Mutating a nanobody against a Pseudoalteromonas nuclear transport factor 2 family protein

The target is a nuclear transport factor 2 family protein from Pseudoalteromonas: MTEQERGASQVVDKLILAYNDRNIEAFLDLYAEDVAFYMYPQTLMFTGKKKLIERYGLMFKKTKCLKSTSLKRIIHGNIVIDHESSQVCFNDAGKVDKYSEFVTSYQIDDGKIRKVVFFK

The starting nanobody, numbered sequentially and not by an antibody scheme, is: QVQLVESGGGLVQPGRSLRLSCAASGYILRAFEVAWYRQAPGKQRELVASIFFFGYTEYADSVKGRFTISRDNGKNTVYLQMNSLKPEDTAVYYCNVDGKKYWGQGTQVTVSS

Predicted structure:
Amino acid sequence: MTEQERGASQVVDKLILAYNDRNIEAFLDLYAEDVAFYMYPQTLMFTGKKKLIERYGLMFKKTKCLKSTSLKRIIHGNIVIDHESSQVCFNDAGKVDKYSEFVTSYQIDDGKIRKVVFFK
Amino acid sequence: QVQLVESGGGLVQPGRSLRLSCAASGYILRAFEVAWYRQAPGKQRELVASIFFFGYTEYADSVKGRFTISRDNGKNTVYLQMNSLKPEDTAVYYCNVDGKKYWGQGTQVTVSS
Repeated sequence: MTEQERGASQVVDKLILAYNDRNIEAFLDLYAEDVAFYMYPQTLMFTGKKKLIERYGLMFKKTKCLKSTSLKRIIHGNIVIDHESSQVCFNDAGKVDKYSEFVTSYQIDDGKIRKVVFFK
Repeated sequence: QVQLVESGGGLVQPGRSLRLSCAASGYILRAFEVAWYRQAPGKQRELVASIFFFGYTEYADSVKGRFTISRDNGKNTVYLQMNSLKPEDTAVYYCNVDGKKYWGQGTQVTVSS
């Protein structure tokens, strides 16, 4: 695993930690200003940190727990593909309201996430 | 181009139920906030219910306990189950995705004796 690959994987590790802590500042800092989010295969969802703040700021405010766990990871160059499980609590931190799994790819440029693609 | 199609409206008596559907083409609804709005004659369009990408739901005070928003990701469809309908629920109902400008034609709900 190259130094670039190790760095890219560490960015995604930090992202999961910030998400699980609902730490909006640490979370947002991991993204490039011009980040683009897509739904597979190529549907643009949004670009830029303004939309990112609106989307995840609300999520972090409305939830009582978030727990994302990386189940499998593929790392190649500046690309990280993560298979994650996710738990969300809405009203009580001790009661999970939603369970899901998904696959997400991340493109890491200069230590920042520049593109995200959601699969399933 | 995104197209939204609302359906399920009609004329019903007070106390009855209706289920509205919002189906989309060219757009994956589970990735976005989807909301139902309504507009009665001569009034501004008002928010009724929202479902967020992470599954959280919110409701206007006037419909809490009577209306339920839900999503079927397999059918790419969002629903509004409206129970215990009242005359003041009479309006054209619209679905909206991610707060964007595109609106469908809506579906008329009329609650009358």

All structures and binding outcomes here are computed predictions, not measurements.

1. The combination F32D, F54H and E58I is computed to be strongly unfavorable. In the starting binder, Phe32 of CDR1 rests on target Met45. In CDR2, Phe54 lies against target Met59, Lys62, Thr63 and Phe90, and Glu58 forms a salt bridge with that same lysine. The mutant cannot be placed reliably on the target. Making the aromatic positions more polar while removing the acid plausibly costs both packing and charge pairing, though the effects cannot be separated. The starting design stays.

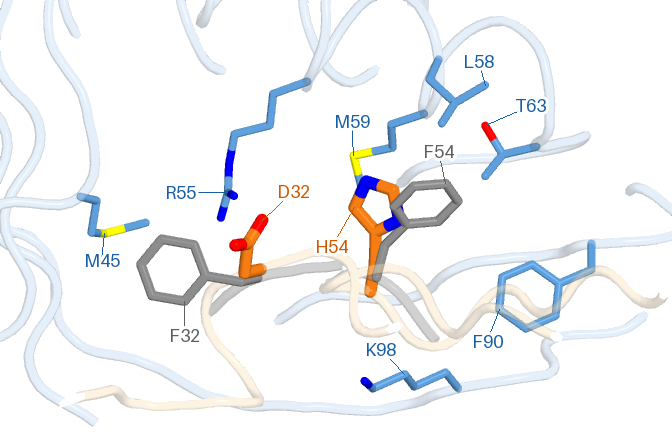
F54H and F32D, overlaid on the earlier pose near target Met45, Met59 and Phe90, with old side chains in gray, new ones in orange and target residues in blue. In every panel, a dashed line is a polar contact in that particular model; the text counts only contacts that most of the models share.

2. With F54W and G55E, both in CDR2, computed binding goes up. Trp54 keeps the phenylalanine's partners and also reaches target Leu58. Gly55 only grazed target Phe90 and Lys98, whereas Glu55 lies along Lys98 and forms a salt bridge with it. The binder shifts, bringing its Ile28 onto target Thr43 and Met45 and its Phe52 onto target Lys62. Binder Phe32 leaves Met45, binder Tyr56 leaves Lys62, and framework Arg71 is no longer near the like charge of Lys98. The broader ring and the better charge match may both contribute. This becomes the best design so far.

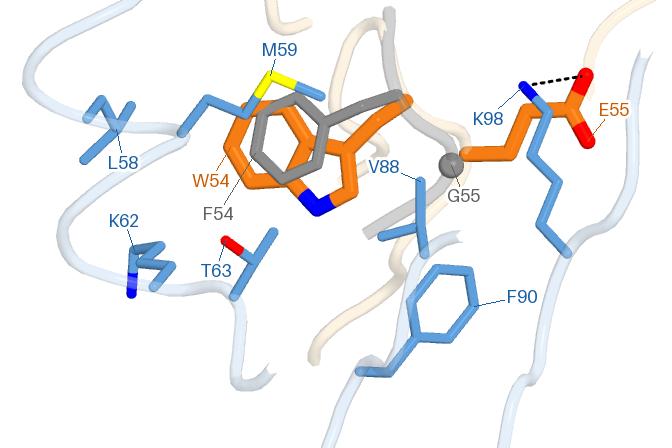
F54W and G55E beside target Leu58, Met59, Lys62, Phe90 and Lys98.

3. Adding V34T, F52R and F53D is predicted to stabilize the complex. Position 34 in CDR1 has no steady target contact before or after. In CDR2, Phe52 lay against target Leu58 and Lys62, while Arg52 only brushes Leu58. Phe53 rested on target Arg55, Tyr56 and Met59, and Asp53 trades that packing for a salt bridge with Arg55. The pose moves again, so that binder Ala31 meets target Met39 and binder Phe32 settles on target Thr43 and Met45. Ala31 gives up its backbone hydrogen bond to Arg55, Ile28 leaves Met45, and Trp54 leaves Lys62. The new ion pair is an attractive explanation, but it is not isolated here. All three mutations are carried forward.

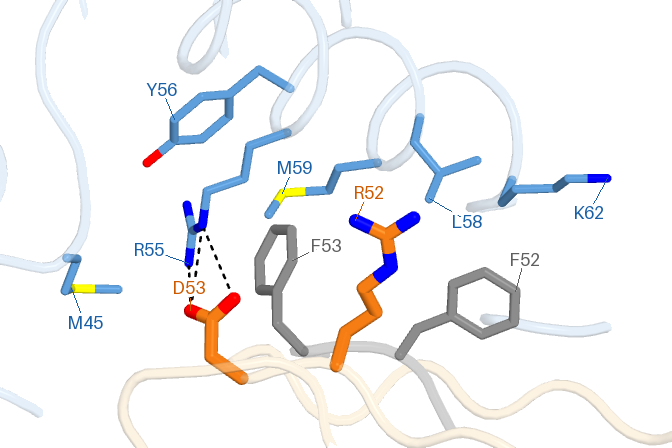
F53D and F52R with target Arg55, Tyr56, Leu58, Met59 and Lys62.

4. Y56I makes the nanobody much less likely to bind, by the model. In the best design so far, Tyr56 of CDR2 sits against target Lys62 and Phe90. With isoleucine there, no dependable binding arrangement emerges. A short, branched side chain probably cannot replace the flat ring that spans the lysine's aliphatic stem and the phenylalanine. Tyrosine is kept.

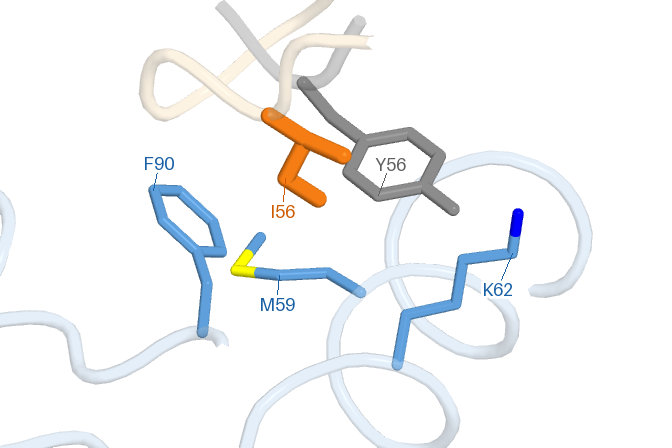
Y56I next to target Met59, Lys62 and Phe90.

5. Together, A31I and Y56W are predicted to be harmful. Binder Ala31 touches target Met39, and the larger Ile31 extends to Thr43 and Met45 as well, while its neighbor Phe32 loses Thr43. Trp56 keeps the tyrosine's contacts with target Lys62 and Phe90. The isoleucine may be competing for surface that Phe32 already uses, although this mutant alone cannot assign the cost. Neither mutation is retained.

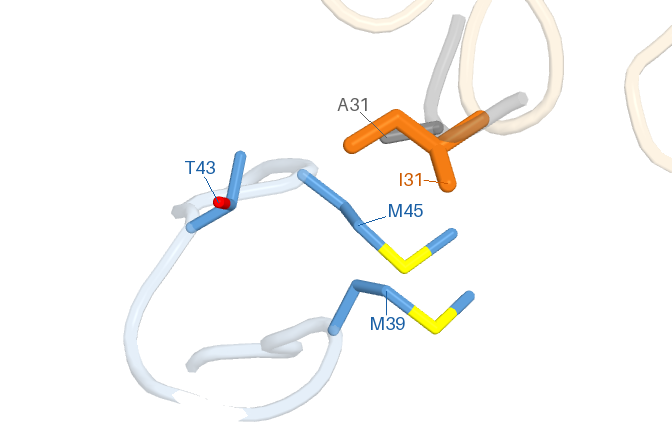
A31I with target Met39, Thr43 and Met45.

6. Computed binding goes down sharply with D53G and W54Y. Before the change, binder Asp53 pairs with target Arg55, and Trp54 lies against target Arg55, Leu58, Met59 and Phe90, with a backbone hydrogen bond to Lys98. The mutant's position on the target is uncertain. Glycine removes a charge and loosens the loop, and tyrosine offers a smaller, more polar ring, so either could be responsible. Both are dropped.

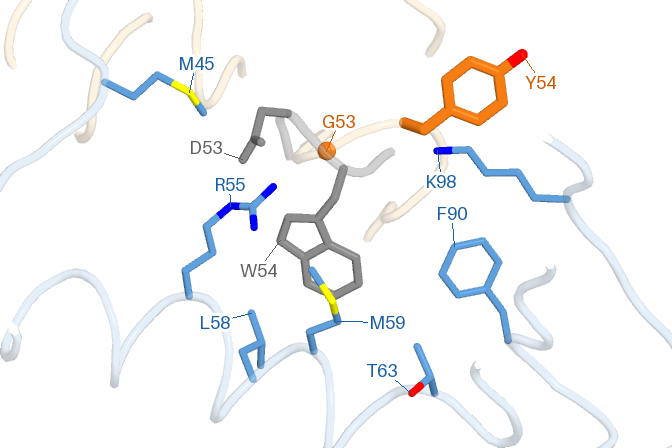
W54Y and D53G, superimposed on the earlier pose, with target Arg55, Leu58, Met59 and Phe90.

7. On its own, D53L is predicted to destabilize the complex severely. Leucine is close to aspartate in shape but cannot form the salt bridge to target Arg55, and the model finds no convincing fit. A hydrophobic residue, phenylalanine, was accommodated here earlier, but with different neighbors and in a different pose. The inference is that the present arrangement depends on the ion pair, and Asp53 stays.

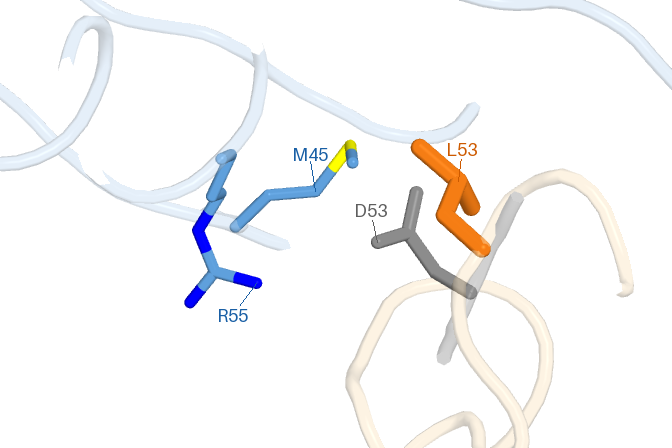
D53L near target Met45 and Arg55.

8. The single mutation Y56K is computed to be highly unfavorable. It removes the binder's ring from target Lys62 and Phe90, and the resulting complex is too uncertain for new contacts to be read. Lost aromatic packing is a likely cause, as with isoleucine, perhaps compounded by a positive charge beside Lys62. The mutant is set aside.

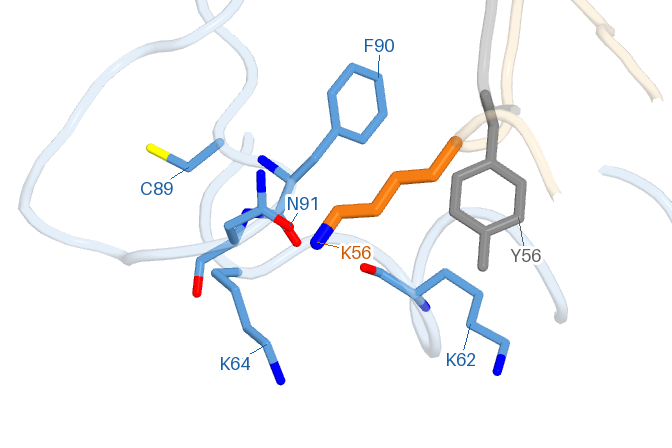
Y56K, overlaid on the earlier pose, among target Lys62, Lys64, Phe90 and Asn91.

9. With D53K, the nanobody is far less likely to bind, by the model. The acid that paired with target Arg55 becomes a base, and no reliable pose remains. Repulsion from the arginine is plausible, but neutral leucine is also very costly, so losing the salt bridge may be explanation enough. Aspartate is retained.

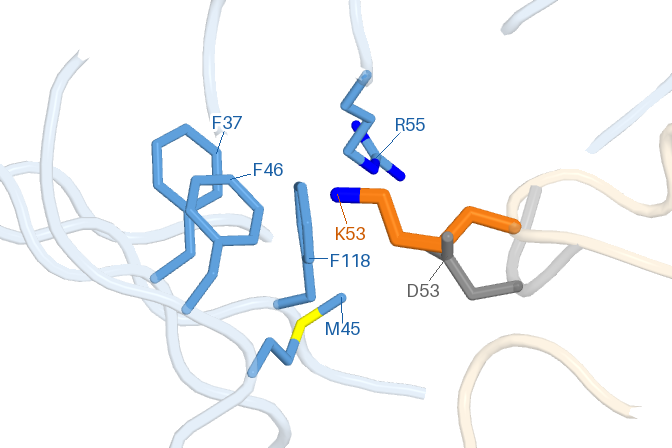
D53K, placed on the earlier pose, with target Met45, Phe46 and Arg55.

10. The CDR1 pair R30Y and A31N is predicted to be very harmful. Binder Arg30 and Ala31 both lean on target Met39. In the mutant the pose shifts, Tyr30 has no lasting contact, and Asn31 only skims target Met39, Met45 and Arg55. The loop seems to lose its seat on the methionine, though either mutation could cause that. The best design so far is unchanged.

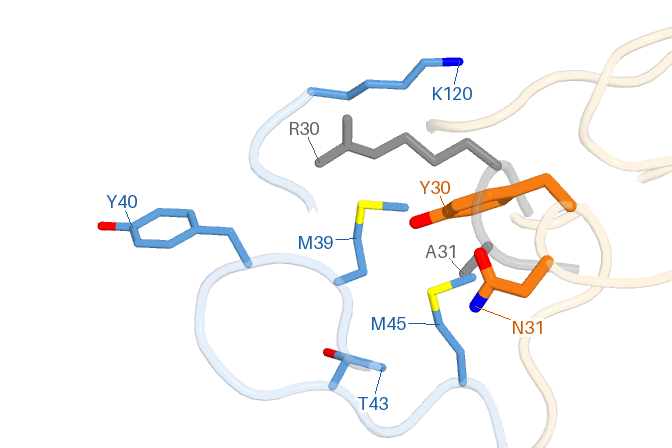
A31N and R30Y near target Met39, Tyr40, Thr43, Met45 and Lys120.

11. Combining F32R, D53H and Y56I sends computed binding steeply down. The original binder residues hold separate parts of the target: Phe32 covers Thr43 and Met45, Asp53 pairs with Arg55, and Tyr56 meets Lys62 and Phe90. The mutant has no trustworthy placement. Y56I is already very damaging alone, so little can be learned about the other two mutations, and none is kept.

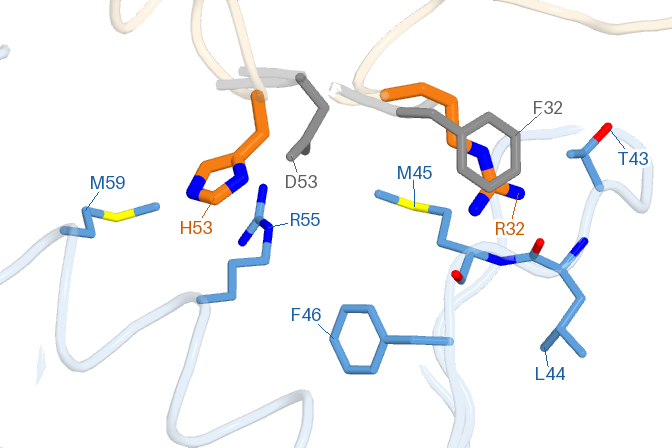
D53H and F32R, superimposed on the earlier pose, with target Thr43, Met45 and Arg55.

12. D53P, E55G and E58G, all in CDR2, are predicted to destabilize the complex greatly. They remove the acids that form salt bridges with target Arg55 and Lys98, along with binder Glu58, which by now only brushes target Lys62. The model cannot settle on a bound arrangement. Lost charge complementarity is a reasonable reading, but proline and the glycines could also reshape the loop. The acids stay.

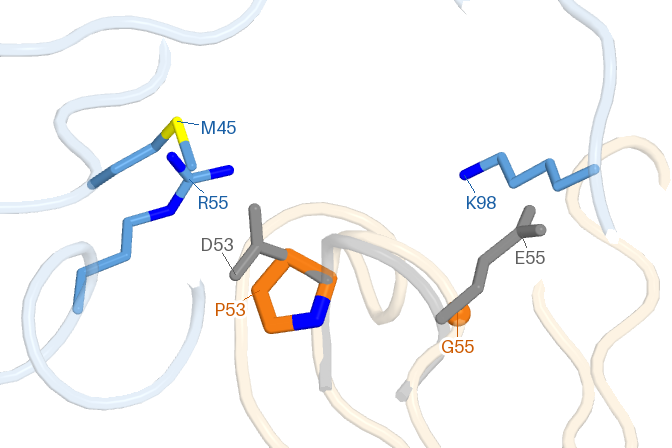
D53P and E55G, overlaid on the earlier pose, with target Met45, Arg55 and Lys98.

13. Y56W alone is predicted to be harmless, with no clear gain. Tryptophan lies against target Lys62 and Phe90 just as tyrosine does, which suggests that either ring can serve. It also points to A31I as the source of the loss in mutant 5, at least alongside Trp56. The best design so far keeps Tyr56.

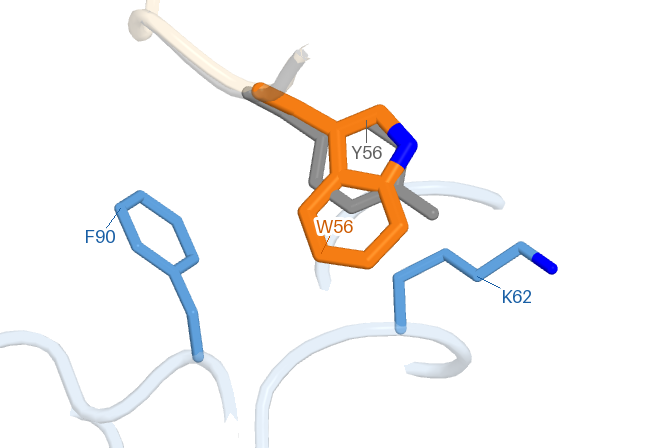
Y56W beside target Lys62 and Phe90.

14. In CDR1, I28K is computed to be favorable. Ile28 has only a glancing contact with target Thr43 at this stage. Lys28 lies along target Met39 and donates a hydrogen bond to the backbone of Tyr40, and binder Arg30 gains a contact with target Lys120. Lysine probably suits this spot because its long aliphatic stem can cover the methionine while its amine reaches the main chain. The mutation joins the best design so far.

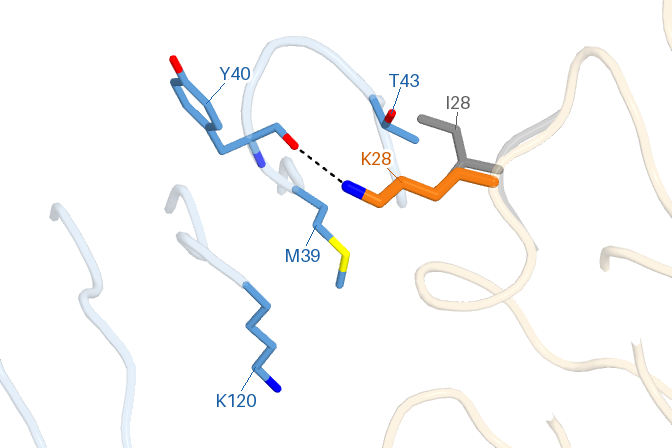
I28K with target Met39, Tyr40, Thr43 and Lys120.

15. The mutant carrying F32Y, R52S and Y56E is much less likely to bind, by the model. Binder Tyr32 keeps target Thr43 and hydrogen bonds to the backbone of Leu44, but lacks the phenylalanine's contact with Met45. Ser52 loses the arginine's light touch on target Leu58. Glu56 stays against target Lys62 and forms a salt bridge with it, but no longer covers Phe90. Binder Arg30 also ends up near the like charge of target Lys120. The new polar bonds apparently do not repay the lost hydrophobic packing and the possible repulsion. None of these mutations is carried forward.

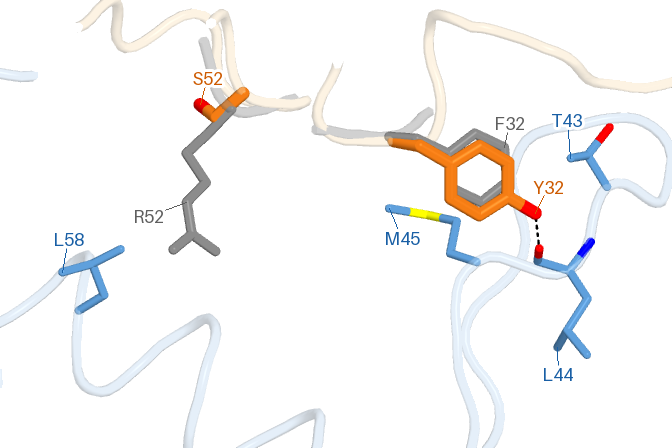
F32Y and R52S with target Thr43, Leu44, Met45 and Leu58.

16. Computed binding goes far down with K28W, E55Q and Y56F, and the new contacts cannot be assigned. Tryptophan replaces the lysine that reached target Met39 and the Tyr40 backbone, glutamine removes the charge that paired with target Lys98, and phenylalanine takes the hydroxyl off the ring facing target Lys62 and Phe90. The last change looks chemically mildest, but none is tested alone. All three are discarded.

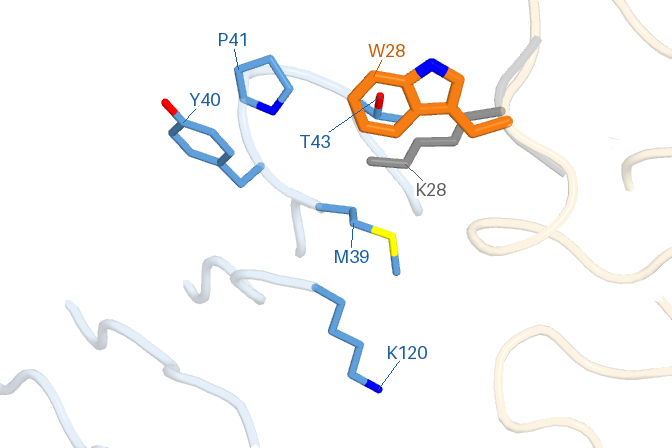
K28W, placed on the earlier pose, near target Met39, Tyr40, Pro41 and Thr43.

17. A31L, W54Q and Y56W are together predicted to be severely harmful. Binder Ala31 sat on target Met39, Trp54 on Arg55, Leu58, Met59 and Phe90, and Tyr56 on Lys62 and Phe90. No credible complex is found for their replacements. Since Y56W was tolerated earlier, suspicion falls on exchanging the broad indole at position 54 for a polar amide, on the added bulk at 31, or on both. The mutant is not adopted.

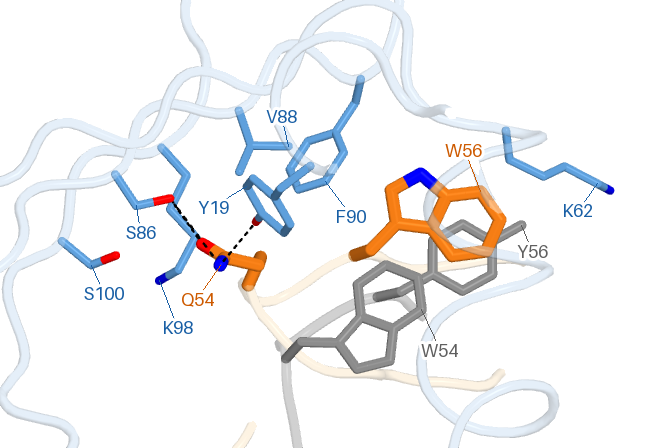
W54Q and Y56W with target Lys62, Val88, Phe90 and Lys98.

The best design overall is mutant 14, which carries I28K, V34T, F52R, F53D, F54W and G55E. By the model it is far more likely to bind than the starting nanobody, and its interface is predicted with confidence.

Its sequence is: QVQLVESGGGLVQPGRSLRLSCAASGYKLRAFETAWYRQAPGKQRELVASIRDWEYTEYADSVKGRFTISRDNGKNTVYLQMNSLKPEDTAVYYCNVDGKKYWGQGTQVTVSS

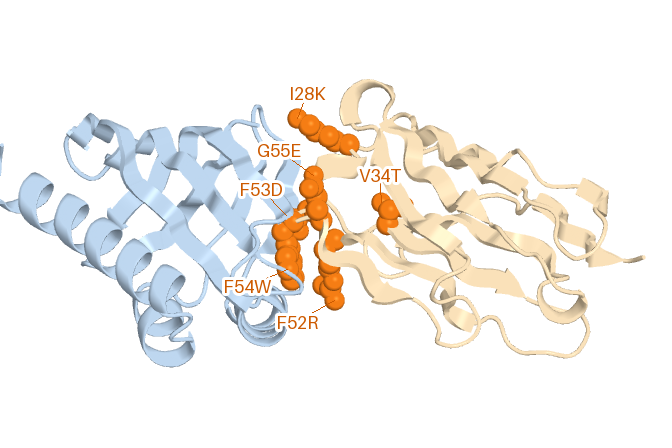
The whole final complex, with the target in pale blue, the binder in pale orange and the side chains that differ from the start as orange spheres.

For this target, the predictions favor a CDR2 that combines aromatic rings with acids, matching a hydrophobic patch flanked by basic residues. Binder Trp54 covers target Arg55, Leu58, Met59 and Phe90, and tyrosine or tryptophan at binder position 56 lies against target Lys62 and Phe90. Binder Asp53 pairs with target Arg55, and binder Glu55 with target Lys98. The evidence is firmest at positions 53 and 56, where single mutations were tested. Trp54 and Glu55 arrived together, and Thr34 and Arg52, which make little or no target contact, have no demonstrated benefit of their own.

In CDR1, the predictions favor packing over target Met39, Thr43 and Met45. On the binder, that means a lysine at 28 that can also reach the target's Tyr40 backbone, and a small residue such as alanine at 31. Arg30 and Phe32 complete this surface, although they were only ever replaced in combination with other mutations.

The predictions disfavor removing or reversing the charge at binder position 53 in the final pose, putting a nonaromatic residue at 56, and probably adding bulk at 31. An extra hydrogen bond or salt bridge should not be expected to improve binding if it comes at the expense of the rings on target Met45 and Phe90.